# Design review: an antibody Fv against a shikimate dehydrogenase family protein

Target, an Actinomycetes shikimate dehydrogenase family protein, possibly a single domain of it: MTGPDISGTTRLYAVLGDPVAQVRAPGLLNPLFARLGTDAVVVPVHVRPDGLAEVVRGLMRAGNVDGLLVTVPHKAAVCALVDELGPTAAVTGTANAVRRRVDGRLYAENFDGLGFVRGQQAADETE

Starting Fv, heavy and light variable domains: VH: QITLKESGPTLVKPTQTLTLTCTFSGFSNPKVYPKMSWIRQPPGKALEWLASILHERVKRYNPSLKSRLTVTKDTSKNQVVLTMTNMDPVDTATYYCARQRGFIFDYWGQGTLVTVSS VL: DIQMTQSPSSLSTSVGDRVTITCRASQDIRDWLAWYQQKPGKAPKLLIYDADTLESGVASRFSGSGSGTDFTFTISSLQPEDVATYFCQQNYDAHPTFGQGTKLEIK

Co-folded model of the target and the binder:
């Protein structure tokens, strides 16, 4: 498997979990970004529950981090760290994705892999 | 434009329960649940955070006041409601609602002064 | 609770002067600090977050610096409309706390 070409212009996404060795998101999304010509990469980031708030706040301050993916055990806890919930997250109390609004507010919702990529492409075109 | 407006009684007797409503509008997506907070300011004193609500399952309260506070949100009416039990003259303050971003407050209502006296 | 202590409690100075206000936290809060302006009878207005980042639409004469426990708020050249009380606020943890305020007046 050829890894993505990473440069200073590459947008970063982190999948936050505990553990992360078996997370599937990088293997699903990185080839999709490559096929769509999107200069982005998803990397796994191992975060224990007591470190989640610091990691989320820190990563979302990084200028080349465009979003987070969230898996077990953080899906419920991440909802307390964001500023807005989408309709699915509001009903379920869980989210699998976090994005930054233009004004810096954090938004959480649940997306499948294609919906996540489609959302990133729309933001890129408007920015 | 985003607007926040506090409403409720301006005079409350000791031991009574205070109920304040914040009505918010101007948010671009009605299906999005913004995090809203209540903050009070006694005359001439520092601001004090009371409660925040993102969703009915995602709330936080000031620990020193938690037993007296309840915050609820009705997104169909664009309202956040604060209830504070057993009011005392020391609770006299201007009560603000605010939109929370992270743990800072980027939009504020004009506030409503609540006086607690016999 | 993280206590925030501001200095001075009040300040009277002239239009055009440089104004400096300090804020001290009771523990290390890194750079998780905001500054607010509150004009008499009005709600607070966010000026600065993350210790040194200006909120959109805020005049460039306002600035902030510091990290850890010691923070500074500066107005480079005081204008008449800057008469207000200024507050720091830590946002290091989920229980935000505010400084007691610094009242700024013009001589």

Numbering runs sequentially along each chain and follows no antibody scheme. All structures were predicted, and every binding outcome was computed from them rather than measured.

The site centred on the target loop from Val82 to Gly86 and its flanking helices, which faced heavy CDR-H1 and CDR-H2. CDR-H3 reached target Asp83, Asp103 and Arg105, while the light chain met a charged helix bearing target Glu54, Arg57 and Arg61. Each variant was built on the current lead, initially the starting design.

## Heavy G102I

Heavy Gly102, in CDR-H3, hydrogen-bonded through its backbone to target Asp83. Modeling suggested that G102I loosened binding relative to the current lead. The variant could not be placed reliably, so its contacts were unknown. A side chain that branches next to the backbone may have suited this loop poorly.

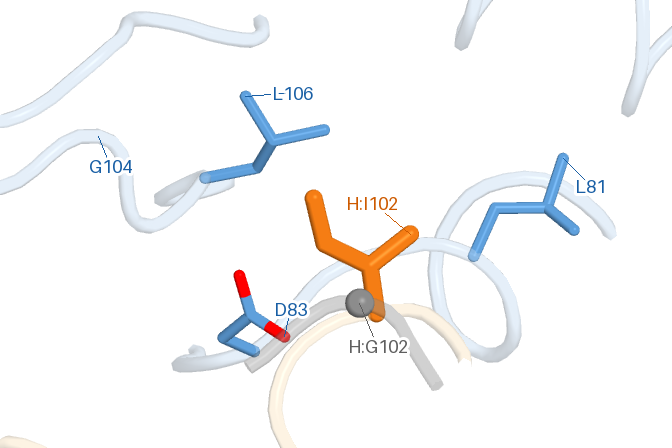
Heavy G102I near target Leu81, Asp83, Gly104 and Leu106, with the old residue gray, the new one orange and target residues blue. Each close-up shows one of several predicted models, with close polar atoms joined by dashes; only those that persist from model to model count as bonds in the text.

## Heavy R101H

Heavy Arg101, also in CDR-H3, lay against target Arg105. The predicted interface for R101H was likely worse than that of the current lead. No dependable complex emerged to explain this. Arginines can stack despite their like charges, and histidine may have lacked the reach to take over that contact.

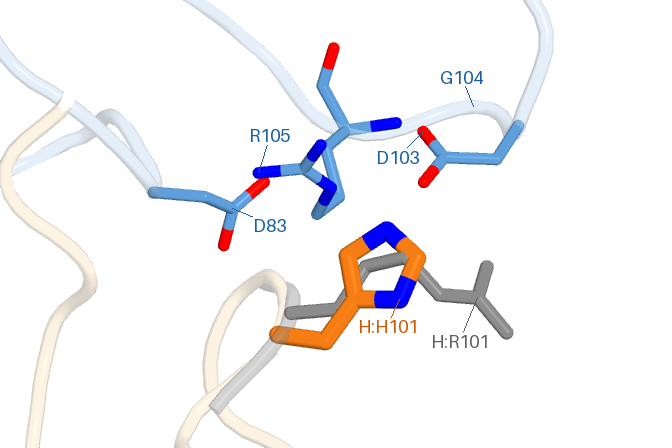
Heavy R101H with target Asp83, Asp103, Gly104 and Arg105.

## Heavy Y33E and heavy L54A

Heavy Tyr33 in CDR-H1 touched target Ala90, and heavy Leu54 in CDR-H2 covered target Val82, Glu84 and Leu85. The computed outcome of Y33E with L54A was a loss of engagement. The binding geometry was uncertain. Both edits removed nonpolar surface, and the glutamate may have been repelled by the acidic target loop, but this variant could not separate their effects.

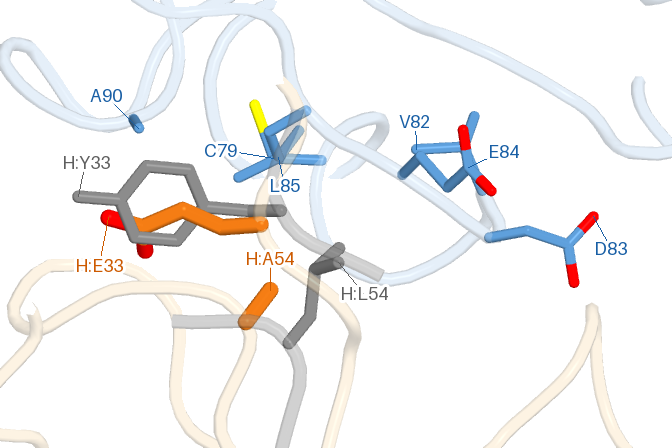
Heavy Y33E and L54A with target Cys79, Val82 through Leu85, and Ala90.

## Heavy R57H and light D50W

Heavy Arg57 in CDR-H2 hydrogen-bonded to the backbone of target Ala90 and Val91, while light Asp50 in CDR-L2 formed a salt bridge with target Arg61. Carrying R57H and D50W, the binder was predicted to bind less well than the current lead. The model gave no trustworthy arrangement. Either histidine's shorter reach or tryptophan's bulk could have been responsible.

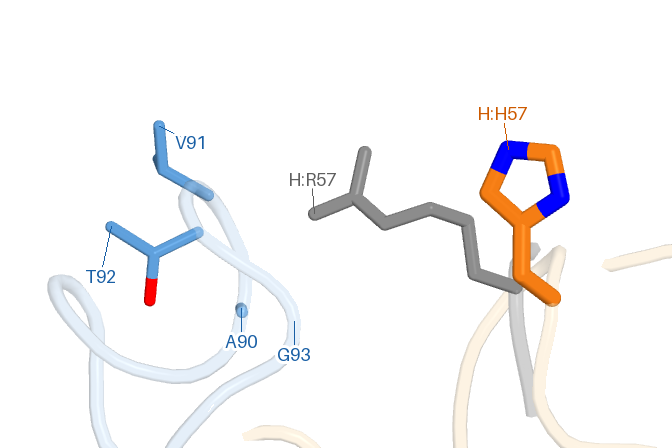
Heavy R57H beside target Ala90, Val91, Thr92 and Gly93.

## Heavy G102Q and light W32Y

Heavy Gly102 offered only its backbone bond to target Asp83, and light Trp32 in CDR-L1 rested against target Arg57 and Arg61. Against the current lead, predicted binding with G102Q and W32Y was far stronger, and both edits were carried forward.

Heavy Gln102 kept the Asp83 bond, added one to the backbone of target Gly104 and packed against target Leu106. Light Tyr32 touched only target Arg57. Elsewhere, heavy Val32 reached target Tyr107, and heavy Arg101 gained contacts with target Asp103 and Gly104. Glutamine's flexible stem and polar tip plausibly suited the exposed target backbone, although neither edit was tested alone.

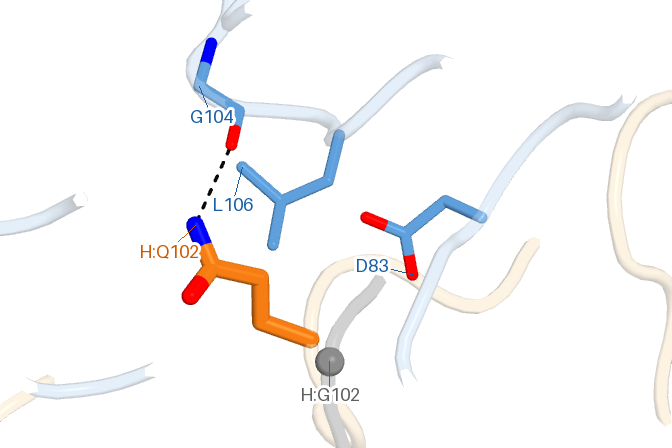
Heavy G102Q with target Asp83, Gly104 and Leu106.

## Heavy R60Q

Heavy Arg60, in CDR-H2, had no consistent contact with the target. With R60Q, predicted affinity improved over the current lead, and the edit was kept. Heavy Gln60 only grazed target Ala80, and heavy Lys35 lost its hydrogen bond to the backbone of target Val82. These contacts did not explain the gain.

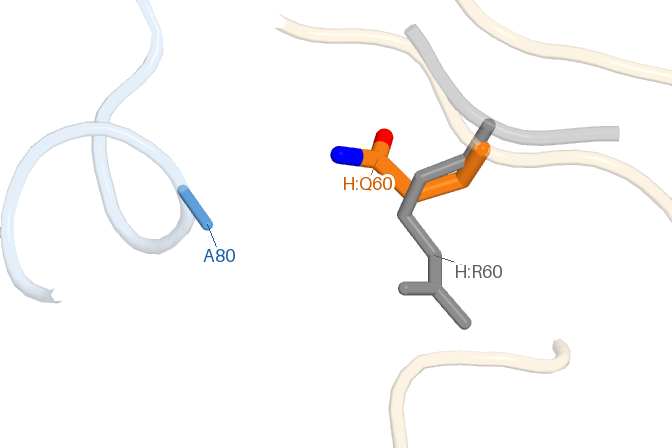
Heavy R60Q near target Ala80.

## Heavy Q100V

Heavy Gln100, in CDR-H3, made only marginal contact with target Asp83. Modeling suggested that Q100V greatly loosened binding compared with the current lead. The variant had no reliable placement on the target. With so little direct contact to lose, the glutamine may have mattered for the shape of CDR-H3.

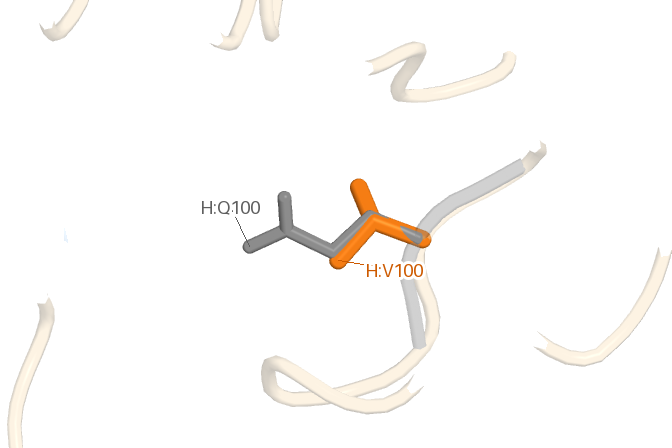
Heavy Q100V laid onto the earlier design's pose, with no target residue close enough to draw.

## Heavy R57A and heavy Q102H

Heavy Arg57 bonded to the backbone of target Ala90 and Val91. In the current lead, heavy Gln102 hydrogen-bonded to target Asp83 and the Leu81 backbone, and lay against Asp83 and Leu106. The predicted interface for R57A with Q102H was likely far worse than the lead's.

Heavy Ala57 made no lasting contact, and heavy His102 retained only the backbone bond to target Asp83 and the packing against Leu106. Hydrogen bonds vanished at both positions, so either edit could have contributed.

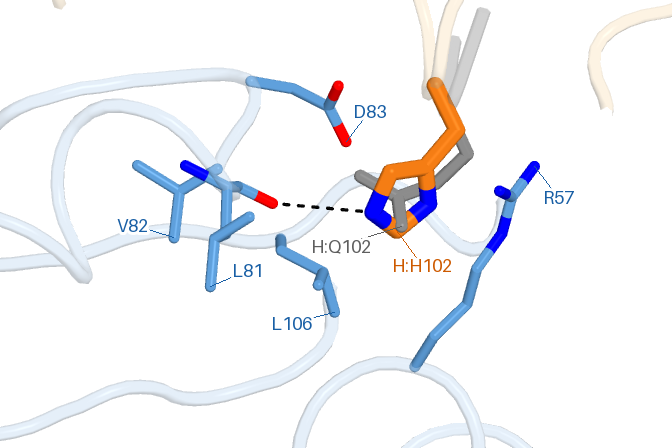
Heavy Q102H with target Arg57, Leu81, Val82, Asp83 and Leu106.

## Heavy Q102Y

This variant changed only heavy Gln102, the partner of target Leu81, Asp83 and Leu106. The computed outcome of Q102Y was a large loss of engagement. Like histidine, tyrosine kept the backbone bond to Asp83 and the Leu106 contact, but lost the other hydrogen bonds to Leu81 and Asp83. Filling the space was apparently not enough, and a rigid ring probably could not reproduce the amide's bonding geometry.

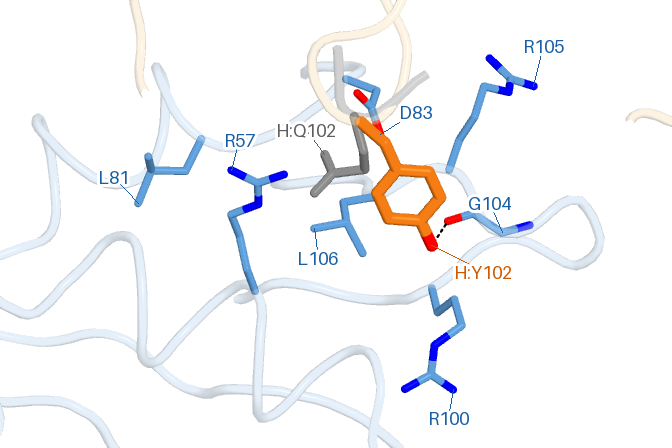
Heavy Q102Y among target residues including Leu81, Asp83, Gly104 and Leu106.

## Heavy H55S

In the current lead, heavy His55 of CDR-H2 rested against target Ala90. Carrying H55S, the binder was predicted to bind better, and it became the current lead.

Heavy Ser55 kept that contact and hydrogen-bonded to the Ala90 backbone. Heavy Tyr33 gained contact with target Pro87, heavy Val58 reached target Leu85, and heavy Lys35 bonded to the backbone of target Ala80, although heavy Leu54 lost target Val82. A small hydroxyl-bearing side chain may have let the neighboring loops settle against the helix.

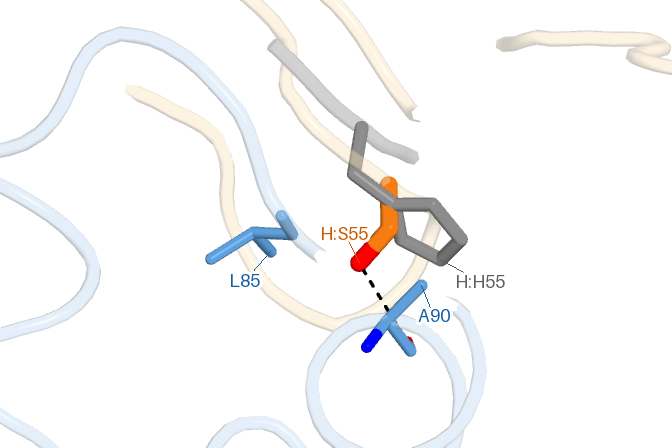
Heavy H55S with target Leu85 and Ala90.

## Light D50H

Light Asp50 formed a salt bridge with target Arg61. Against the current lead, D50H was about equivalent in predicted binding and was not adopted. Light His50 packed against Arg61 in place of the charge pair. The bridge may have been dispensable because light Asp31 also paired with that arginine.

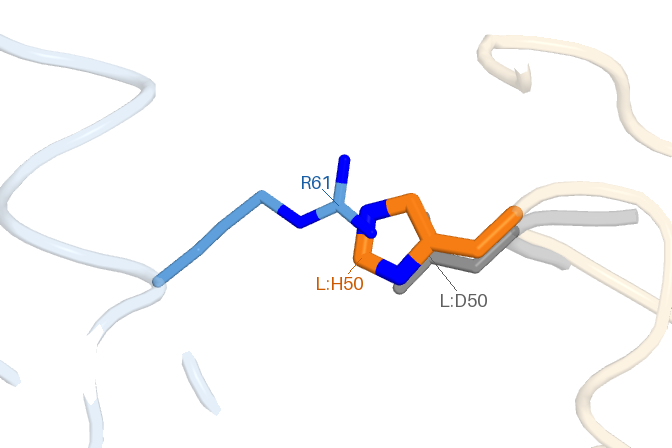
Light D50H beside target Arg61.

## Heavy S55M

Heavy Ser55 touched target Ala90 and bonded to its backbone. With S55M, predicted affinity fell far below that of the current lead.

Methionine reached target Leu85, Ala90 and Gly93 but lost the hydrogen bond. Some contacts appeared elsewhere, while heavy Lys35 lost its bond to target Ala80, heavy Leu54 left target Asp83, and heavy Val58 traded target Leu85 for Ala80. As with histidine, a larger side chain here probably altered how the loops sat.

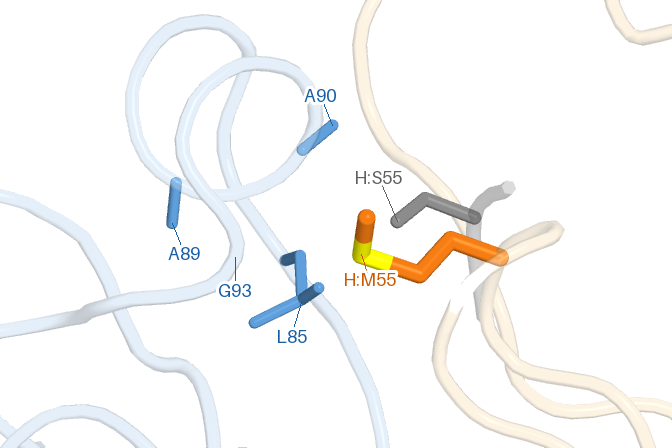
Heavy S55M with target Leu85, Ala89, Ala90 and Gly93.

## Heavy Y33L and heavy F103D

Heavy Tyr33 lay across target Leu85, Pro87 and Ala90 and shared a backbone hydrogen bond with Leu85. Heavy Phe103 in CDR-H3 touched target Arg57 and Leu81. The modeled complex suggested that Y33L with F103D loosened binding relative to the current lead.

Heavy Leu33 kept the backbone bond but packed only against Ala90, and heavy Asp103 scarcely reached target Arg57. Lost aromatic packing at either position probably outweighed the new contacts made by heavy Val32 and Leu54.

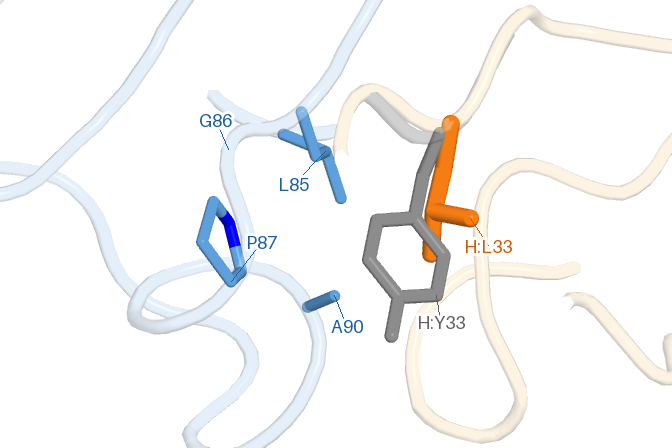
Heavy Y33L with target Leu85, Gly86, Pro87 and Ala90.

## Heavy R99N

Heavy Arg99, in CDR-H3, formed a salt bridge with target Asp103 but also lay against the like-charged target Arg105. The predicted interface for R99N was likely on a par with the current lead's, and the edit was set aside.

Heavy Asn99 hydrogen-bonded to target Arg105, which also gained a salt bridge with heavy Asp106 and a like-charged neighbor in heavy Arg101. The electrostatic gains and losses may have roughly cancelled.

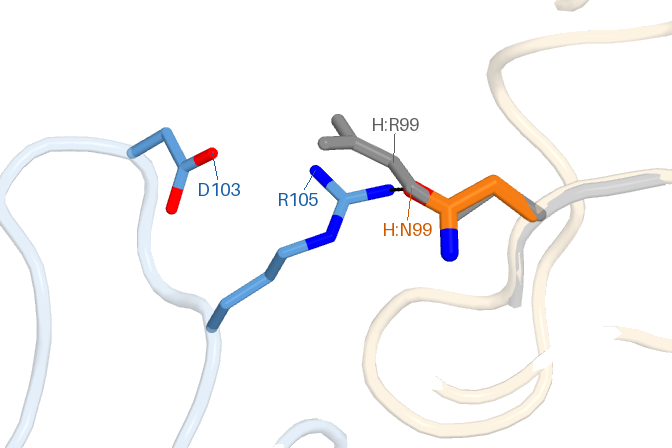
Heavy R99N with target Asp103 and Arg105.

## Heavy V58Y

Heavy Val58, in CDR-H2, sat against target Cys79 and Leu85. The computed outcome of V58Y was a loss of engagement.

Tyrosine bonded to the backbone of target Ala76 and Gly93 and touched Cys79, Ala80 and Gly93. However, heavy Tyr33 lost target Pro87, and heavy Lys35 and Ser55 lost their bonds to target Ala80 and Ala90, respectively. The large ring seemed to make its contacts at its neighbors' expense.

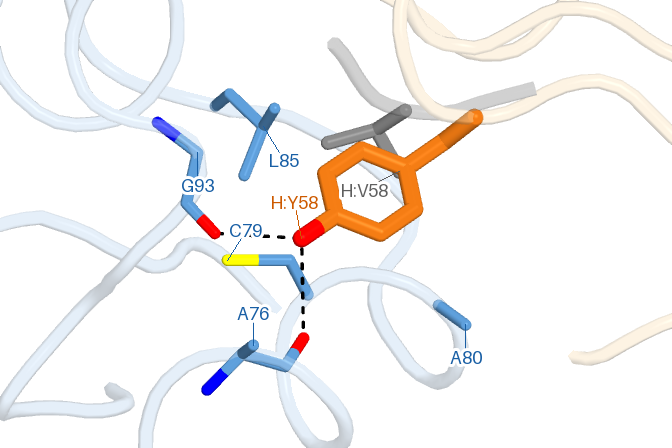
Heavy V58Y with target Ala76, Cys79, Ala80, Leu85 and Gly93.

## Heavy L54A

Heavy Leu54 covered target Asp83, Glu84 and Leu85. Carrying L54A alone, the binder was essentially unchanged in predicted binding, and the current lead stood.

Alanine touched only Leu85, but heavy Tyr33 gained target Gly86 and heavy Lys35 bonded to the backbone of target Val82, perhaps in compensation. This pointed to Y33E as the likelier cause of the earlier paired loss, though the background had since changed.

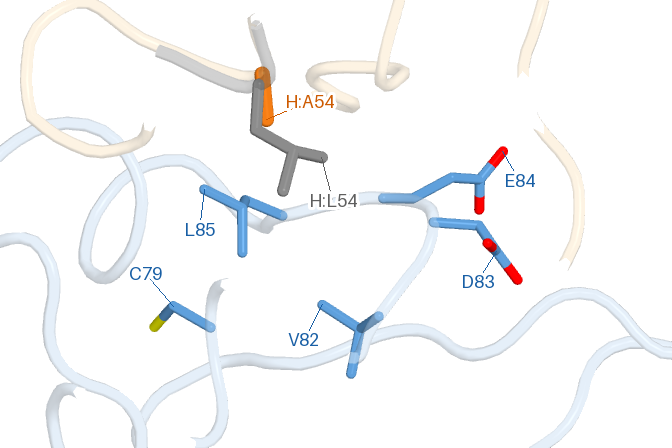
Heavy L54A with target Cys79 and Val82 through Leu85.

## The final design

The best design combined heavy H55S, R60Q and G102Q with light W32Y. It ranked far above the start in predicted binding, and its interface was modeled with confidence.

Final sequence: VH: QITLKESGPTLVKPTQTLTLTCTFSGFSNPKVYPKMSWIRQPPGKALEWLASILSERVKQYNPSLKSRLTVTKDTSKNQVVLTMTNMDPVDTATYYCARQRQFIFDYWGQGTLVTVSS VL: DIQMTQSPSSLSTSVGDRVTITCRASQDIRDYLAWYQQKPGKAPKLLIYDADTLESGVASRFSGSGSGTDFTFTISSLQPEDVATYFCQQNYDAHPTFGQGTKLEIK

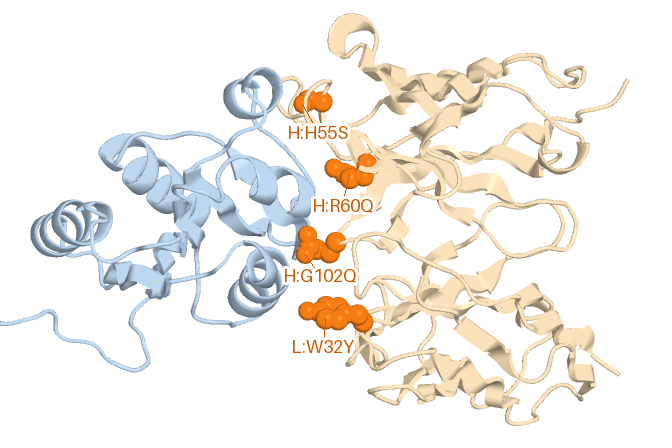
The whole final complex, with the target pale blue, the binder pale orange and side chains that differ from the start as orange spheres.

## What this target wants from a binder

The predictions favored hydrogen bonds to the target backbone in and around the Val82 to Gly86 loop, where heavy Tyr33 and Lys35 paired backbone to backbone with the target. The clearest side-chain preferences were a flexible amide at heavy 102, a small hydroxyl at heavy 55 and a compact nonpolar residue at heavy 58. Glutamine was also preferred at heavy 60 and 100, despite little direct contact.

Paired edits gave less certain support for aromatics at heavy 33 and 103, arginine at heavy 57 and tyrosine at light 32. Heavy 54, heavy 99 and light 50 tolerated alanine, asparagine and histidine, respectively.

The predictions disfavored isoleucine or rings at heavy 102, valine at heavy 100, histidine at heavy 101, and bulk at heavy 55 or 58, where added contacts came with the loss of neighboring ones.